# Designing a minibinder for an arthropod DDE Tnp4 domain-containing protein

The surface our binder covers, on a DDE Tnp4 domain-containing protein from Arthropoda, combines hydrophobic side chains with exposed backbone along a strand and its neighbouring loops, plus a helix that ends in an arginine. Every structure and binding outcome here is computed; none is measured.

The target sequence is: MQKIKQIRNEFFINTSFPGVVGCIDCTHIAIVPPNNQNAEIPEYIYVNRKGYHSLNVQLICDSKLYILSVNAKFPGSTADSHIWNSTTDIKNILEELYRREYKGIYLLGDSGYALRPWLLTPYSETTTNEEEKYNKMQMSTRSIIERCNGVLKARFS

The starting binder, 90 residues long, is: GEEEIEKLFEKFEKASPAELEEMMENLKQNPKILKKYLKMMKEYLSKVKPDEKFSSGQQIALIILAAAAFNSGSPELKELANEALQEAIR

Modelled complex:
């Protein structure tokens, strides 16, 4: 609990977004296609939407780009939300804190995730100035993990 | 040193998905080996120039070592993985 409160306070100091304890996103890491002769696991599950073989890697970071979680066990065809739904360590902690009524503690994710009390996502369409302000703050705060993913990808292109 | 890490990069680059999963699981169960590789990775990445590109083997190795560390539950291994990731992100 003390570590989570420290992360939340640092997020607020750095971004002015209250309650954030992490940003979550996934990035694809290219891999060698599997050999069909060993086909217990079909090759096509590793093909992502852009048509190359990859692992879909989930990252969670704090406001200082410190990595809180890495999950690299999923093939490239796997949806980001499925990887999150299968996550046990940090997800279980956040769900337990919510169940114990520690409110105002959540991750920020993109629109590919389901909205939860412990995982906030942007509005797909905004109808009020407050919703637009929320989306702008949400995107600005999430730029932290987009920067991490962007640097990793740029060093391979 | 450097020759050992470069052979590891080559192994990761050529590995099938099944081999990568096996390598990650073996590393999770062998914390001394994982610690050694994370230290080697951090040292190697500390020498990479800011505009120098990573090979696919380096990227795969970094991600698989980090994933093994975070799935190990060891605070020491998680910290080493972050140190290596921070070298890559700089």
């Amino acid at each position: 609990m003390q570590k989570i409160k420290q992360i939340r306070n640092e997020f607020f100091i750095n971004t002015s977004f209250p309650g954030v304890v992490g940003c979550i996103d996934c990035t694809h890491i290219a891999i060698v296609p599997p050999n069909n002769q060993n086909a217990e696991i079909p090759e096509y599950i590793y093909v992502n939407r852009k048509g190359y073989h990859s692992l879909n890697v989930q990252l969670i970071c704090d406001s200082k780009l410190y990595i809180l979680s890495v999950n690299a066990k999923f093939p490239g065809s796997t949806a980001d939300s499925h990887i999150w739904n299968s996550t046990t360590d940090i997800k279980n902690i956040l769900e337990e804190l919510y169940r114990r009524e520690y409110k105002g503690i959540y991750l920020l994710g993109d629109s590919g995730y389901a909205l939860r009390p412990w995982l906030l996502t942007p509005y797909s369409e905004t109808t009020t100035n407050e919703e637009e302000k929320y989306n702008k703050m949400q995107m600005s705060t999430r730029s932290i993990i987009e920067r991490c993913n962007g640097v990793l990808k740029a060093r391979f292109s | 040193g450097e020759e050992e890490i470069e052979k590891l990069f080559e192994k990761f680059e050529k590995a099938s998905p099944a081999e990568l999963e096996e390598m990650m699981e073996n590393l999770k169960q062998n914390p001394k080996i994982l610690k050694k590789y994370l230290k080697m990775m951090k040292e190697y990445l500390s020498k990479v120039k800011p505009d120098e590109k990573f090979s696919s083997g380096q990227q795969i190795a970094l991600i698989i070592l980090a994933a093994a560390a975070f799935n190990s539950g060891s605070p020491e291994l998680k910290e080493l993985a972050n140190e290596a990731l921070q070298e890559a992100i700089r």

The binder meets this surface with helices 2, 4 and 5 and the loop before helix 4. Each mutant is made from the template, the best design so far, and compared with it. Residues belong to the binder unless identified as the target's.

1. Problem: What happens when we change Glu13 to Leu, Pro17 to Phe and Gln86 to Val? Solution: Predicted binding is greatly reduced, and the starting design remains the template. There, Pro17 in helix 2 nestles against target Ile31, Pro34 and Tyr46, Gln86 in helix 5 hydrogen-bonds to the backbone of target Leu65, and Glu13 in helix 1 grazes target Val32. The mutant cannot be placed reliably, so its contacts are unknown. A bulky ring may not fit proline's niche, and valine cannot make glutamine's hydrogen bond.

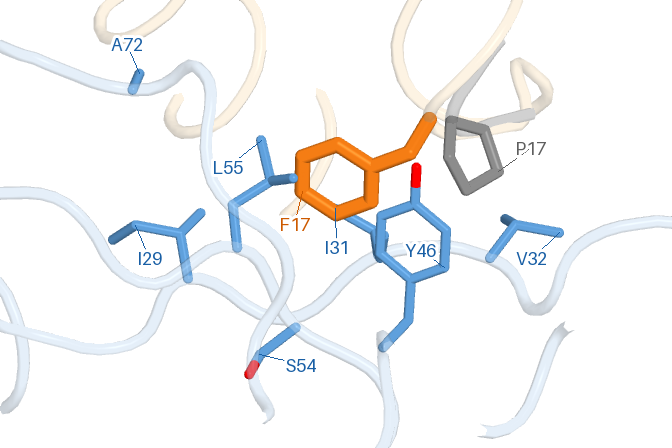
Pro17 to Phe, with the mutant laid onto the template's pose, shows the old side chain in gray, the new in orange and target residues including Ile31, Val32 and Tyr46 in blue. The close-ups each come from a single predicted structure, whose polar contacts are dashed; a bond that most other predictions lack is treated as absent in the text.

2. Problem: In helix 4, what follows from Ala67 to Ser and Asn71 to Gln? Solution: Predicted binding is improved, and this mutant becomes the template. The old residues hardly reach the target. Now Ser67 hydrogen-bonds to the backbone of target Ala72, while Gln71 bonds to the backbone of target Val70 and rests against target Lys73. Ala66 also settles onto target Val70. An added hydroxyl and a longer amide plausibly satisfy exposed backbone groups, though their contributions cannot be separated.

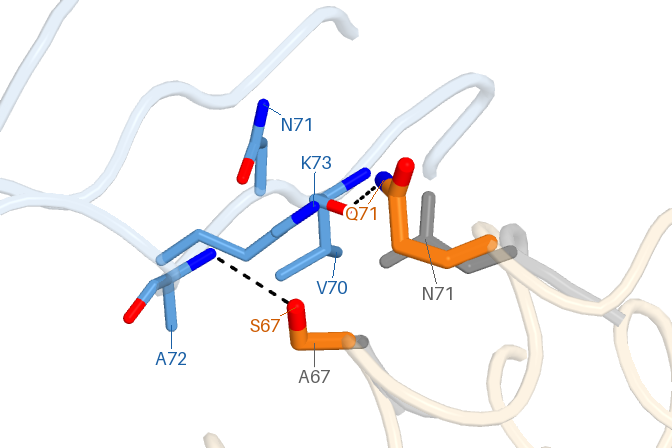
Ala67 to Ser and Asn71 to Gln appear beside target Val70, Asn71, Ala72 and Lys73.

3. Problem: How does the binder respond to Leu20 to Gln with Asn82 to Asp? Solution: Its predicted binding is sharply reduced, so we keep the template. Leu20 in helix 2 lies against target Ile31, which glutamine only brushes. In helix 5, Asp82 retains the hydrogen bond to the backbone of target Ile67 but loses asparagine's packing against target Tyr66 and Ile67. Both mutations put more polar groups beside hydrophobic surface, and either could be costly.

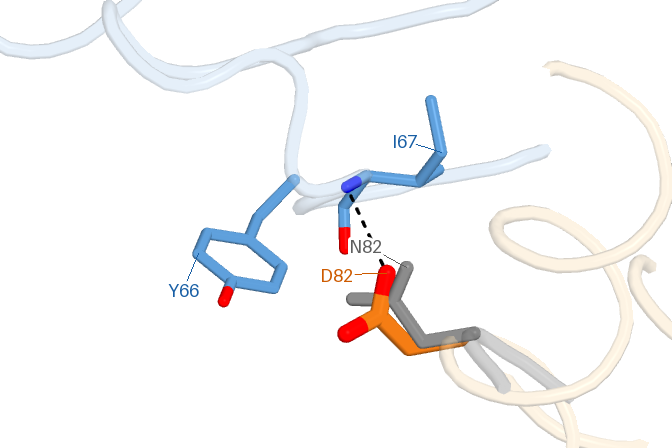
Asn82 to Asp is shown with target Tyr66 and Ile67.

4. Problem: What about two loop mutations, Ser16 to Gly and Val48 to Met? Solution: They leave predicted binding essentially unchanged and are not kept. Ser16 has no steady contact, and glycine merely skims target Val32. Residue 48 grazes target Arg155 with either side chain. Elsewhere, Ile89 gains contact with target Val151 while Met24 loses target Ala72. Both mutated positions seem peripheral.

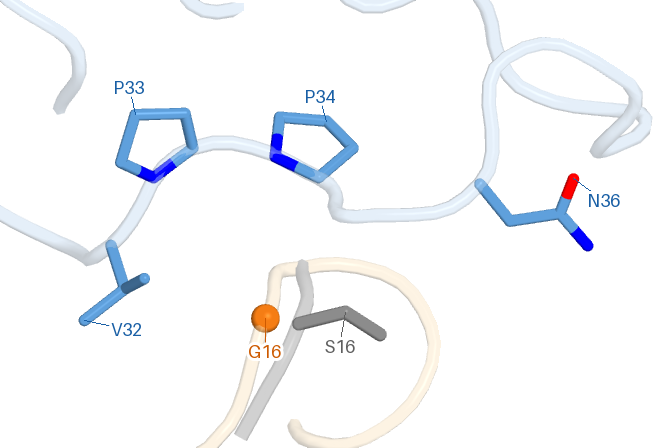
Ser16 to Gly is drawn near target Val32, Pro33, Pro34 and Asn36.

5. Problem: What do you expect from Leu20 to Ala and Phe70 to Asp? Solution: Predicted binding is greatly reduced, and the template stands. Ala20 no longer reaches target Ile31. Phe70 in helix 4 spreads across target Ile67, Leu68, Ser69 and Val70. Aspartate hydrogen-bonds to target Ser69 but covers less of that stretch and brings a negative charge close to target Asp89. Lost packing and charge repulsion probably outweigh the new bond.

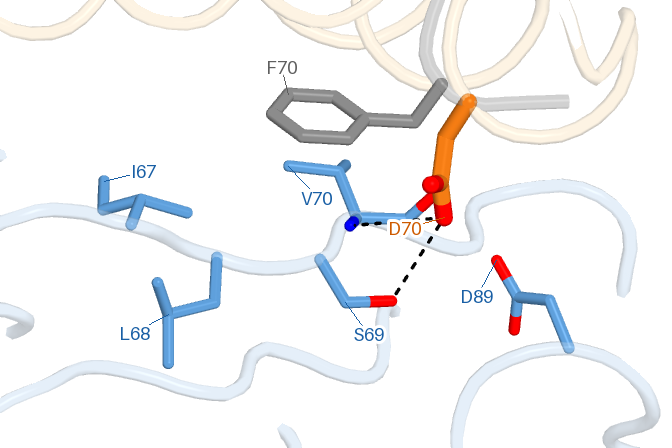
Phe70 to Asp is shown with target Ile67, Leu68, Ser69, Val70 and Asp89.

6. Problem: Where do Lys53 to Arg, Phe70 to Leu and Asn82 to Gln take us? Solution: To much reduced predicted binding, so none is kept. In the loop, Lys53 hydrogen-bonds to the backbone of target Ala154, whereas arginine makes only glancing contacts. Leu70 retains just target Val70 from the ring's footprint. Gln82 preserves the backbone bond to target Ile67 without packing against it, and Glu52 loses its backbone bond to target Arg155. With several regions loosening together, no single mutation can be blamed.

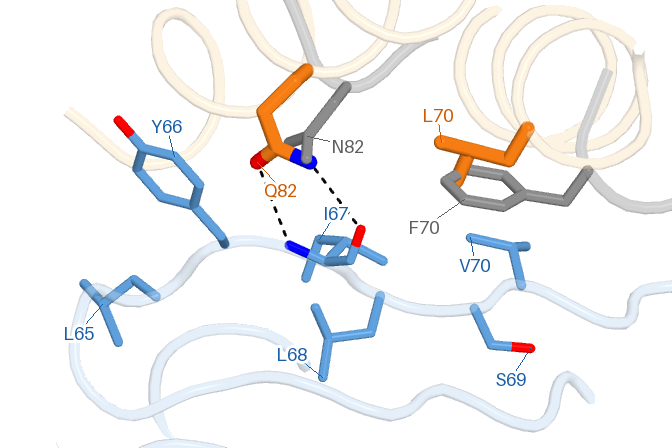
Phe70 to Leu and Asn82 to Gln appear along the target stretch from Leu65 to Val70.

7. Problem: What if we combine Lys53 to Ala, Ala66 to Asn and Phe70 to Leu? Solution: Predicted binding is severely reduced, and the template stays. No trustworthy arrangement of the complex emerges, so we can reason only from the old contacts. Alanine lacks lysine's reach to the backbone of target Ala154, asparagine may crowd the spot where Ala66 in helix 4 meets target Val70, and leucine lacks the broad face of Phe70.

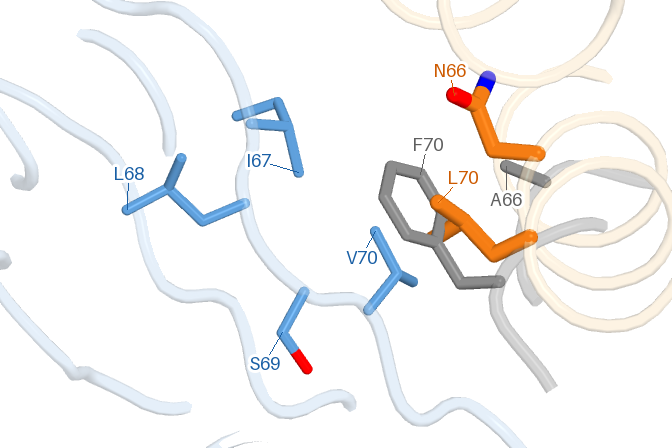
Phe70 to Leu and Ala66 to Asn are drawn with target Ile67, Leu68, Ser69 and Val70.

8. Problem: How do Phe54 to Leu and Ile89 to Met fare? Solution: With this pair, predicted binding is improved, giving a new template. In the loop, Leu54 keeps the backbone-to-backbone hydrogen bond with target Arg155 and the packing against target Arg155 and Phe156, so a ring seems unnecessary here. In helix 5, Met89 adds target Val151 to isoleucine's contacts with target Cys148 and Leu152, although Gln59 loses target Ile29. Flexible methionine may fit this hydrophobic patch more closely, but neither mutation is tested alone.

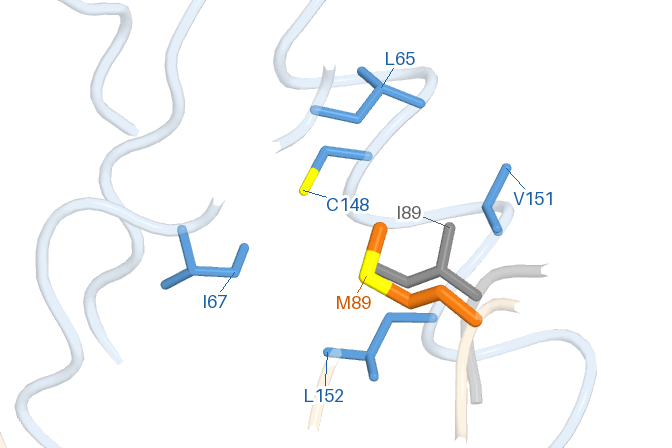
Ile89 to Met is shown among target Leu65, Ile67, Cys148, Val151 and Leu152.

9. Problem: What is the effect of Lys53 to Gln, Gln86 to Met and Ala88 to Asp? Solution: Predicted binding is reduced, and we set the mutant aside. Gln53 bonds to the backbone of target Ser157 in place of target Ala154. Met86 trades the bond to target Leu65 for hydrophobic contacts. Residue 88 in helix 5 loses its backbone hydrogen bond to target Arg155, as do Lys49 and Glu52, while Ala84 gains one. Aspartate forms no salt bridge, and the disturbed network around this arginine is a plausible cause.

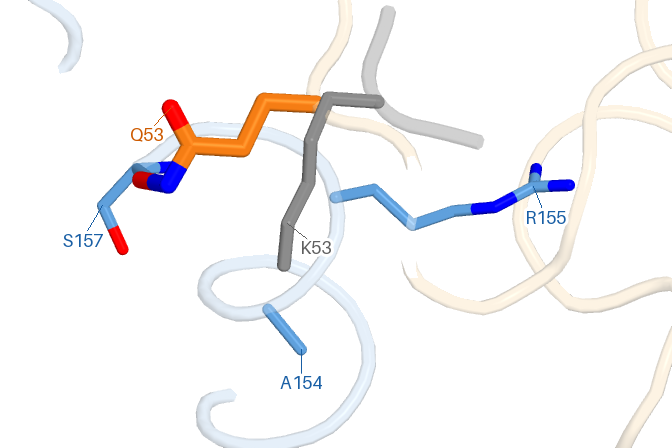
Lys53 to Gln appears with target Ala154, Arg155 and Ser157.

10. Problem: What comes of Val48 to Ile with Asn82 to Ser? Solution: Predicted binding is about the same, so the template is retained. Ile48, like valine, scarcely meets target Arg155. Ser82 preserves the hydrogen bond to the backbone of target Ile67 and shifts its packing from that residue to target Tyr66. A small, neutral polar side chain apparently suffices here.

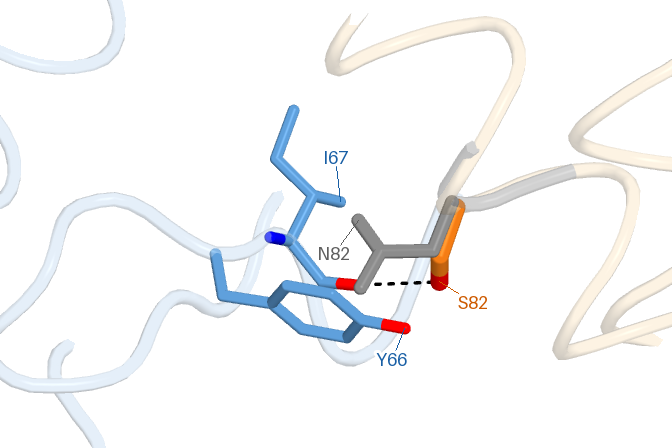
Asn82 to Ser is drawn beside target Tyr66 and Ile67.

11. Problem: How would you judge Glu21 to Val and Gln59 to Met? Solution: The pair leaves predicted binding effectively unchanged and is not carried forward. Residue 21 in helix 2 makes only light contact either way. In helix 4, Gln59 leans on target Phe156, and methionine also reaches target Ile29, Leu152 and Lys153, while Lys53 slips off target Arg155. The contacts do not explain why the wider coverage brings no gain.

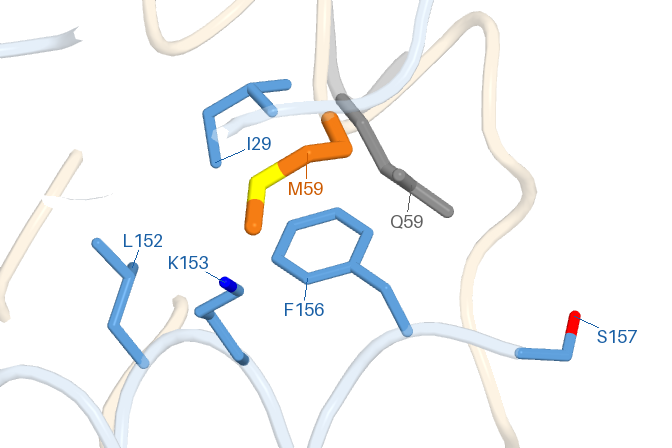
Gln59 to Met is shown with target Ile29, Leu152, Lys153, Phe156 and Ser157.

12. Problem: In the loop, what do Val48 to Ser and Lys53 to Tyr do? Solution: Predicted binding holds roughly level, and the template stays. Ser48 gives up a marginal contact with target Arg155. Tyr53 loses the hydrogen bond to target Ala154 but lies against target Lys153 and Arg155. That packing may compensate, which cautions us against blaming earlier losses simply on the removal of Lys53.

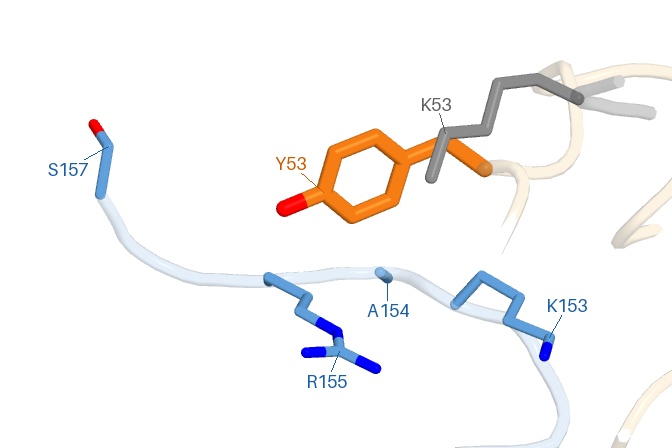
Lys53 to Tyr appears beside target Lys153, Ala154, Arg155 and Ser157.

13. Problem: What happens with Ser67 to Ala and Phe70 to Leu? Solution: This mutant has reduced predicted binding and is dropped. Ala67 still touches target Val70 but loses serine's hydrogen bond to target Ala72 and its packing against target Asn71 and Ala72. Leu70 meets target Ser69 and Val70 but no longer target Ile67 or Leu68. Ala66 also leaves target Val70, suggesting that helix 4 sits less snugly.

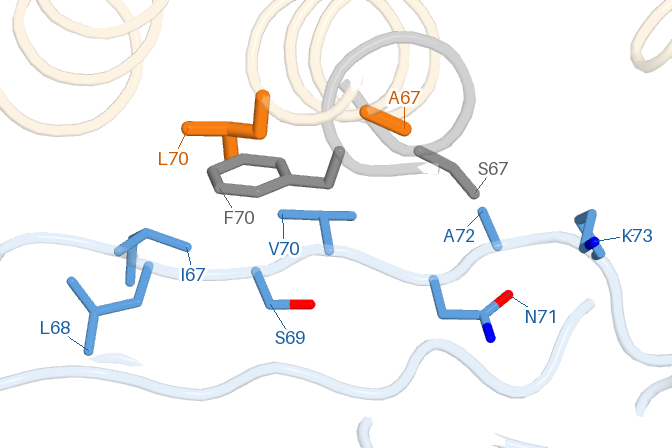
Phe70 to Leu and Ser67 to Ala are drawn along the target stretch from Ile67 to Lys73.

14. Problem: What should we expect of Glu21 to Asn with Phe70 to His? Solution: Predicted binding is reduced, leaving the template in place. Asn21, like glutamate, stays at the fringe near target Tyr46. His70 keeps much of the ring's packing and hydrogen-bonds to the backbone of target Leu68, but loses target Ile67. The more polar ring is the likelier cause, since every mutant replacing Phe70 fares worse, although each carries other mutations.

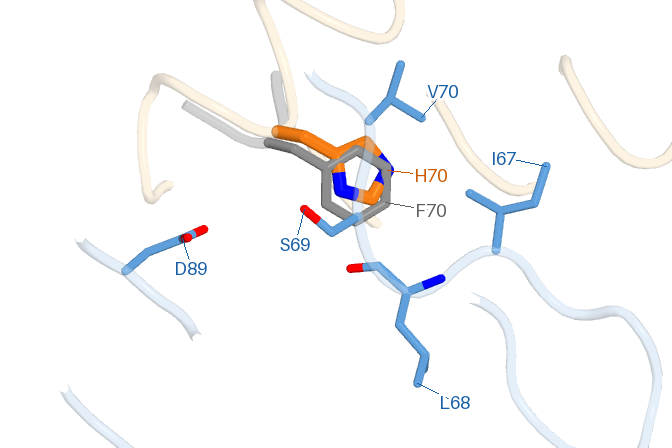
Phe70 to His is shown with target Ile67, Leu68, Ser69, Val70 and Asp89.

15. Problem: How do Glu21 to Met and Leu85 to Ile compare with the template? Solution: Predicted binding is practically unchanged, and neither is adopted. In helix 5, Ile85 rests on target Ile67 as leucine does, consistent with their similar chemistry. Met21 gains packing against target Leu55 and Lys73, yet the added contact brings no evident benefit.

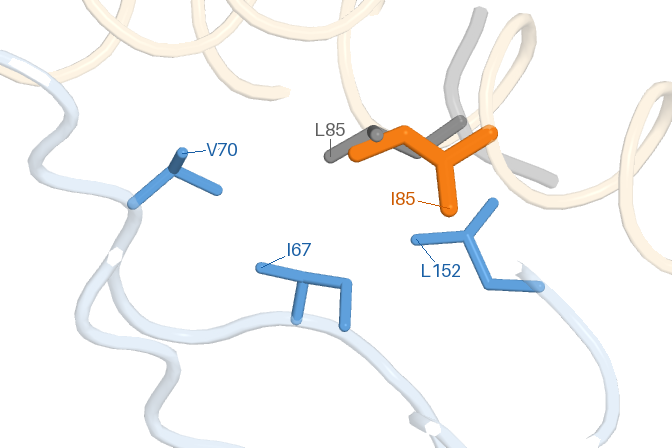
Leu85 to Ile appears with target Ile67, Val70 and Leu152.

16. Problem: What results from Met24 to Gln, Lys28 to Gln and Asn82 to Ser? Solution: Predicted binding is improved, and the mutant becomes the template. In helix 2, Lys28 holds a positive charge near target Lys73, whereas Gln28 hydrogen-bonds to it. Gln24 stays against that lysine and bonds to the backbone of target Ala72. Nearby, Glu25 gains a salt bridge with target Lys73, and Glu21 a hydrogen bond to target Tyr46. Ser82 keeps the backbone bond to target Ile67 and leans on target Tyr66. Because mutant 10 also carries Ser82 without a gain, the helix 2 pair is the likelier source, perhaps through relieved repulsion.

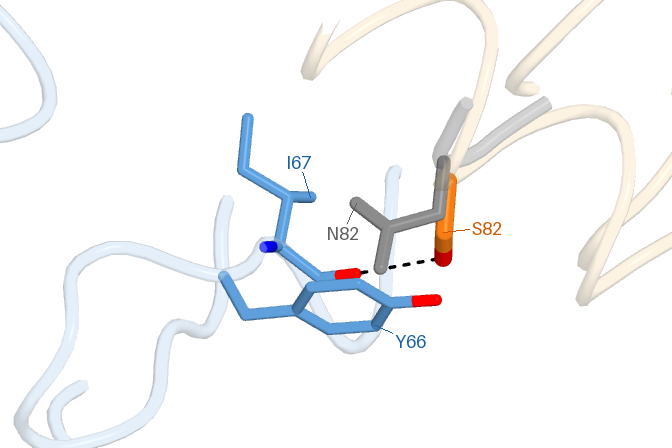
Asn82 to Ser is shown next to target Tyr66 and Ile67.

Mutant 16 is the best design overall, with a confidently modelled interface and predicted binding greatly improved over the start. It carries Met24 to Gln, Lys28 to Gln, Phe54 to Leu, Ala67 to Ser, Asn71 to Gln, Asn82 to Ser and Ile89 to Met.

Its sequence is: GEEEIEKLFEKFEKASPAELEEMQENLQQNPKILKKYLKMMKEYLSKVKPDEKLSSGQQIALIILASAAFQSGSPELKELASEALQEAMR

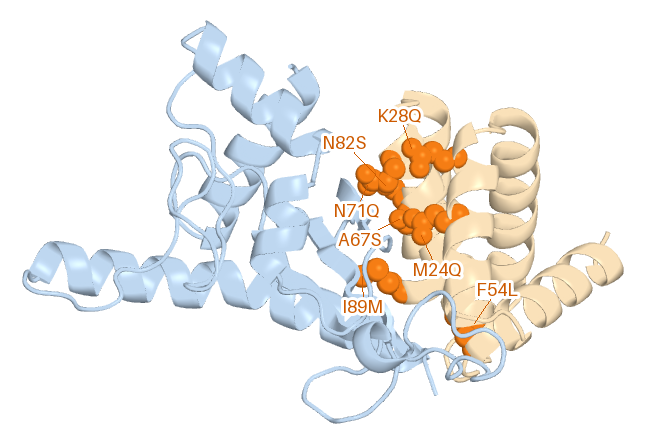
The whole final complex shows the target in pale blue and the binder in pale orange, with side chains that differ from the start as orange spheres.

What, then, does this target want? The predictions favor hydrophobic cover: phenylalanine at 70 across the target's strand, Pro17, Leu20 and Ile60 around target Ile31, Leu54 and Ile63 against target Phe156, leucine or isoleucine at 85 on target Ile67, and methionine at 89 beside target Val151 and Leu152. They also favor neutral polar side chains that reach the target's exposed backbone, namely Gln24, Ser67, Gln71, Gln86 and serine or asparagine at 82. Target Lys73 is well matched by Gln28 and Glu25, and target Arg155 by the binder's backbone at 49, 52, 54 and 88. Positions 21 and 48 accept varied side chains.

Although mutations made together leave individual effects uncertain, the predictions argue against replacing Phe70, putting a bulky ring at 17, making Leu20 small or polar, placing aspartate at 82 or 88, and setting like charges beside target Lys73 or Asp89.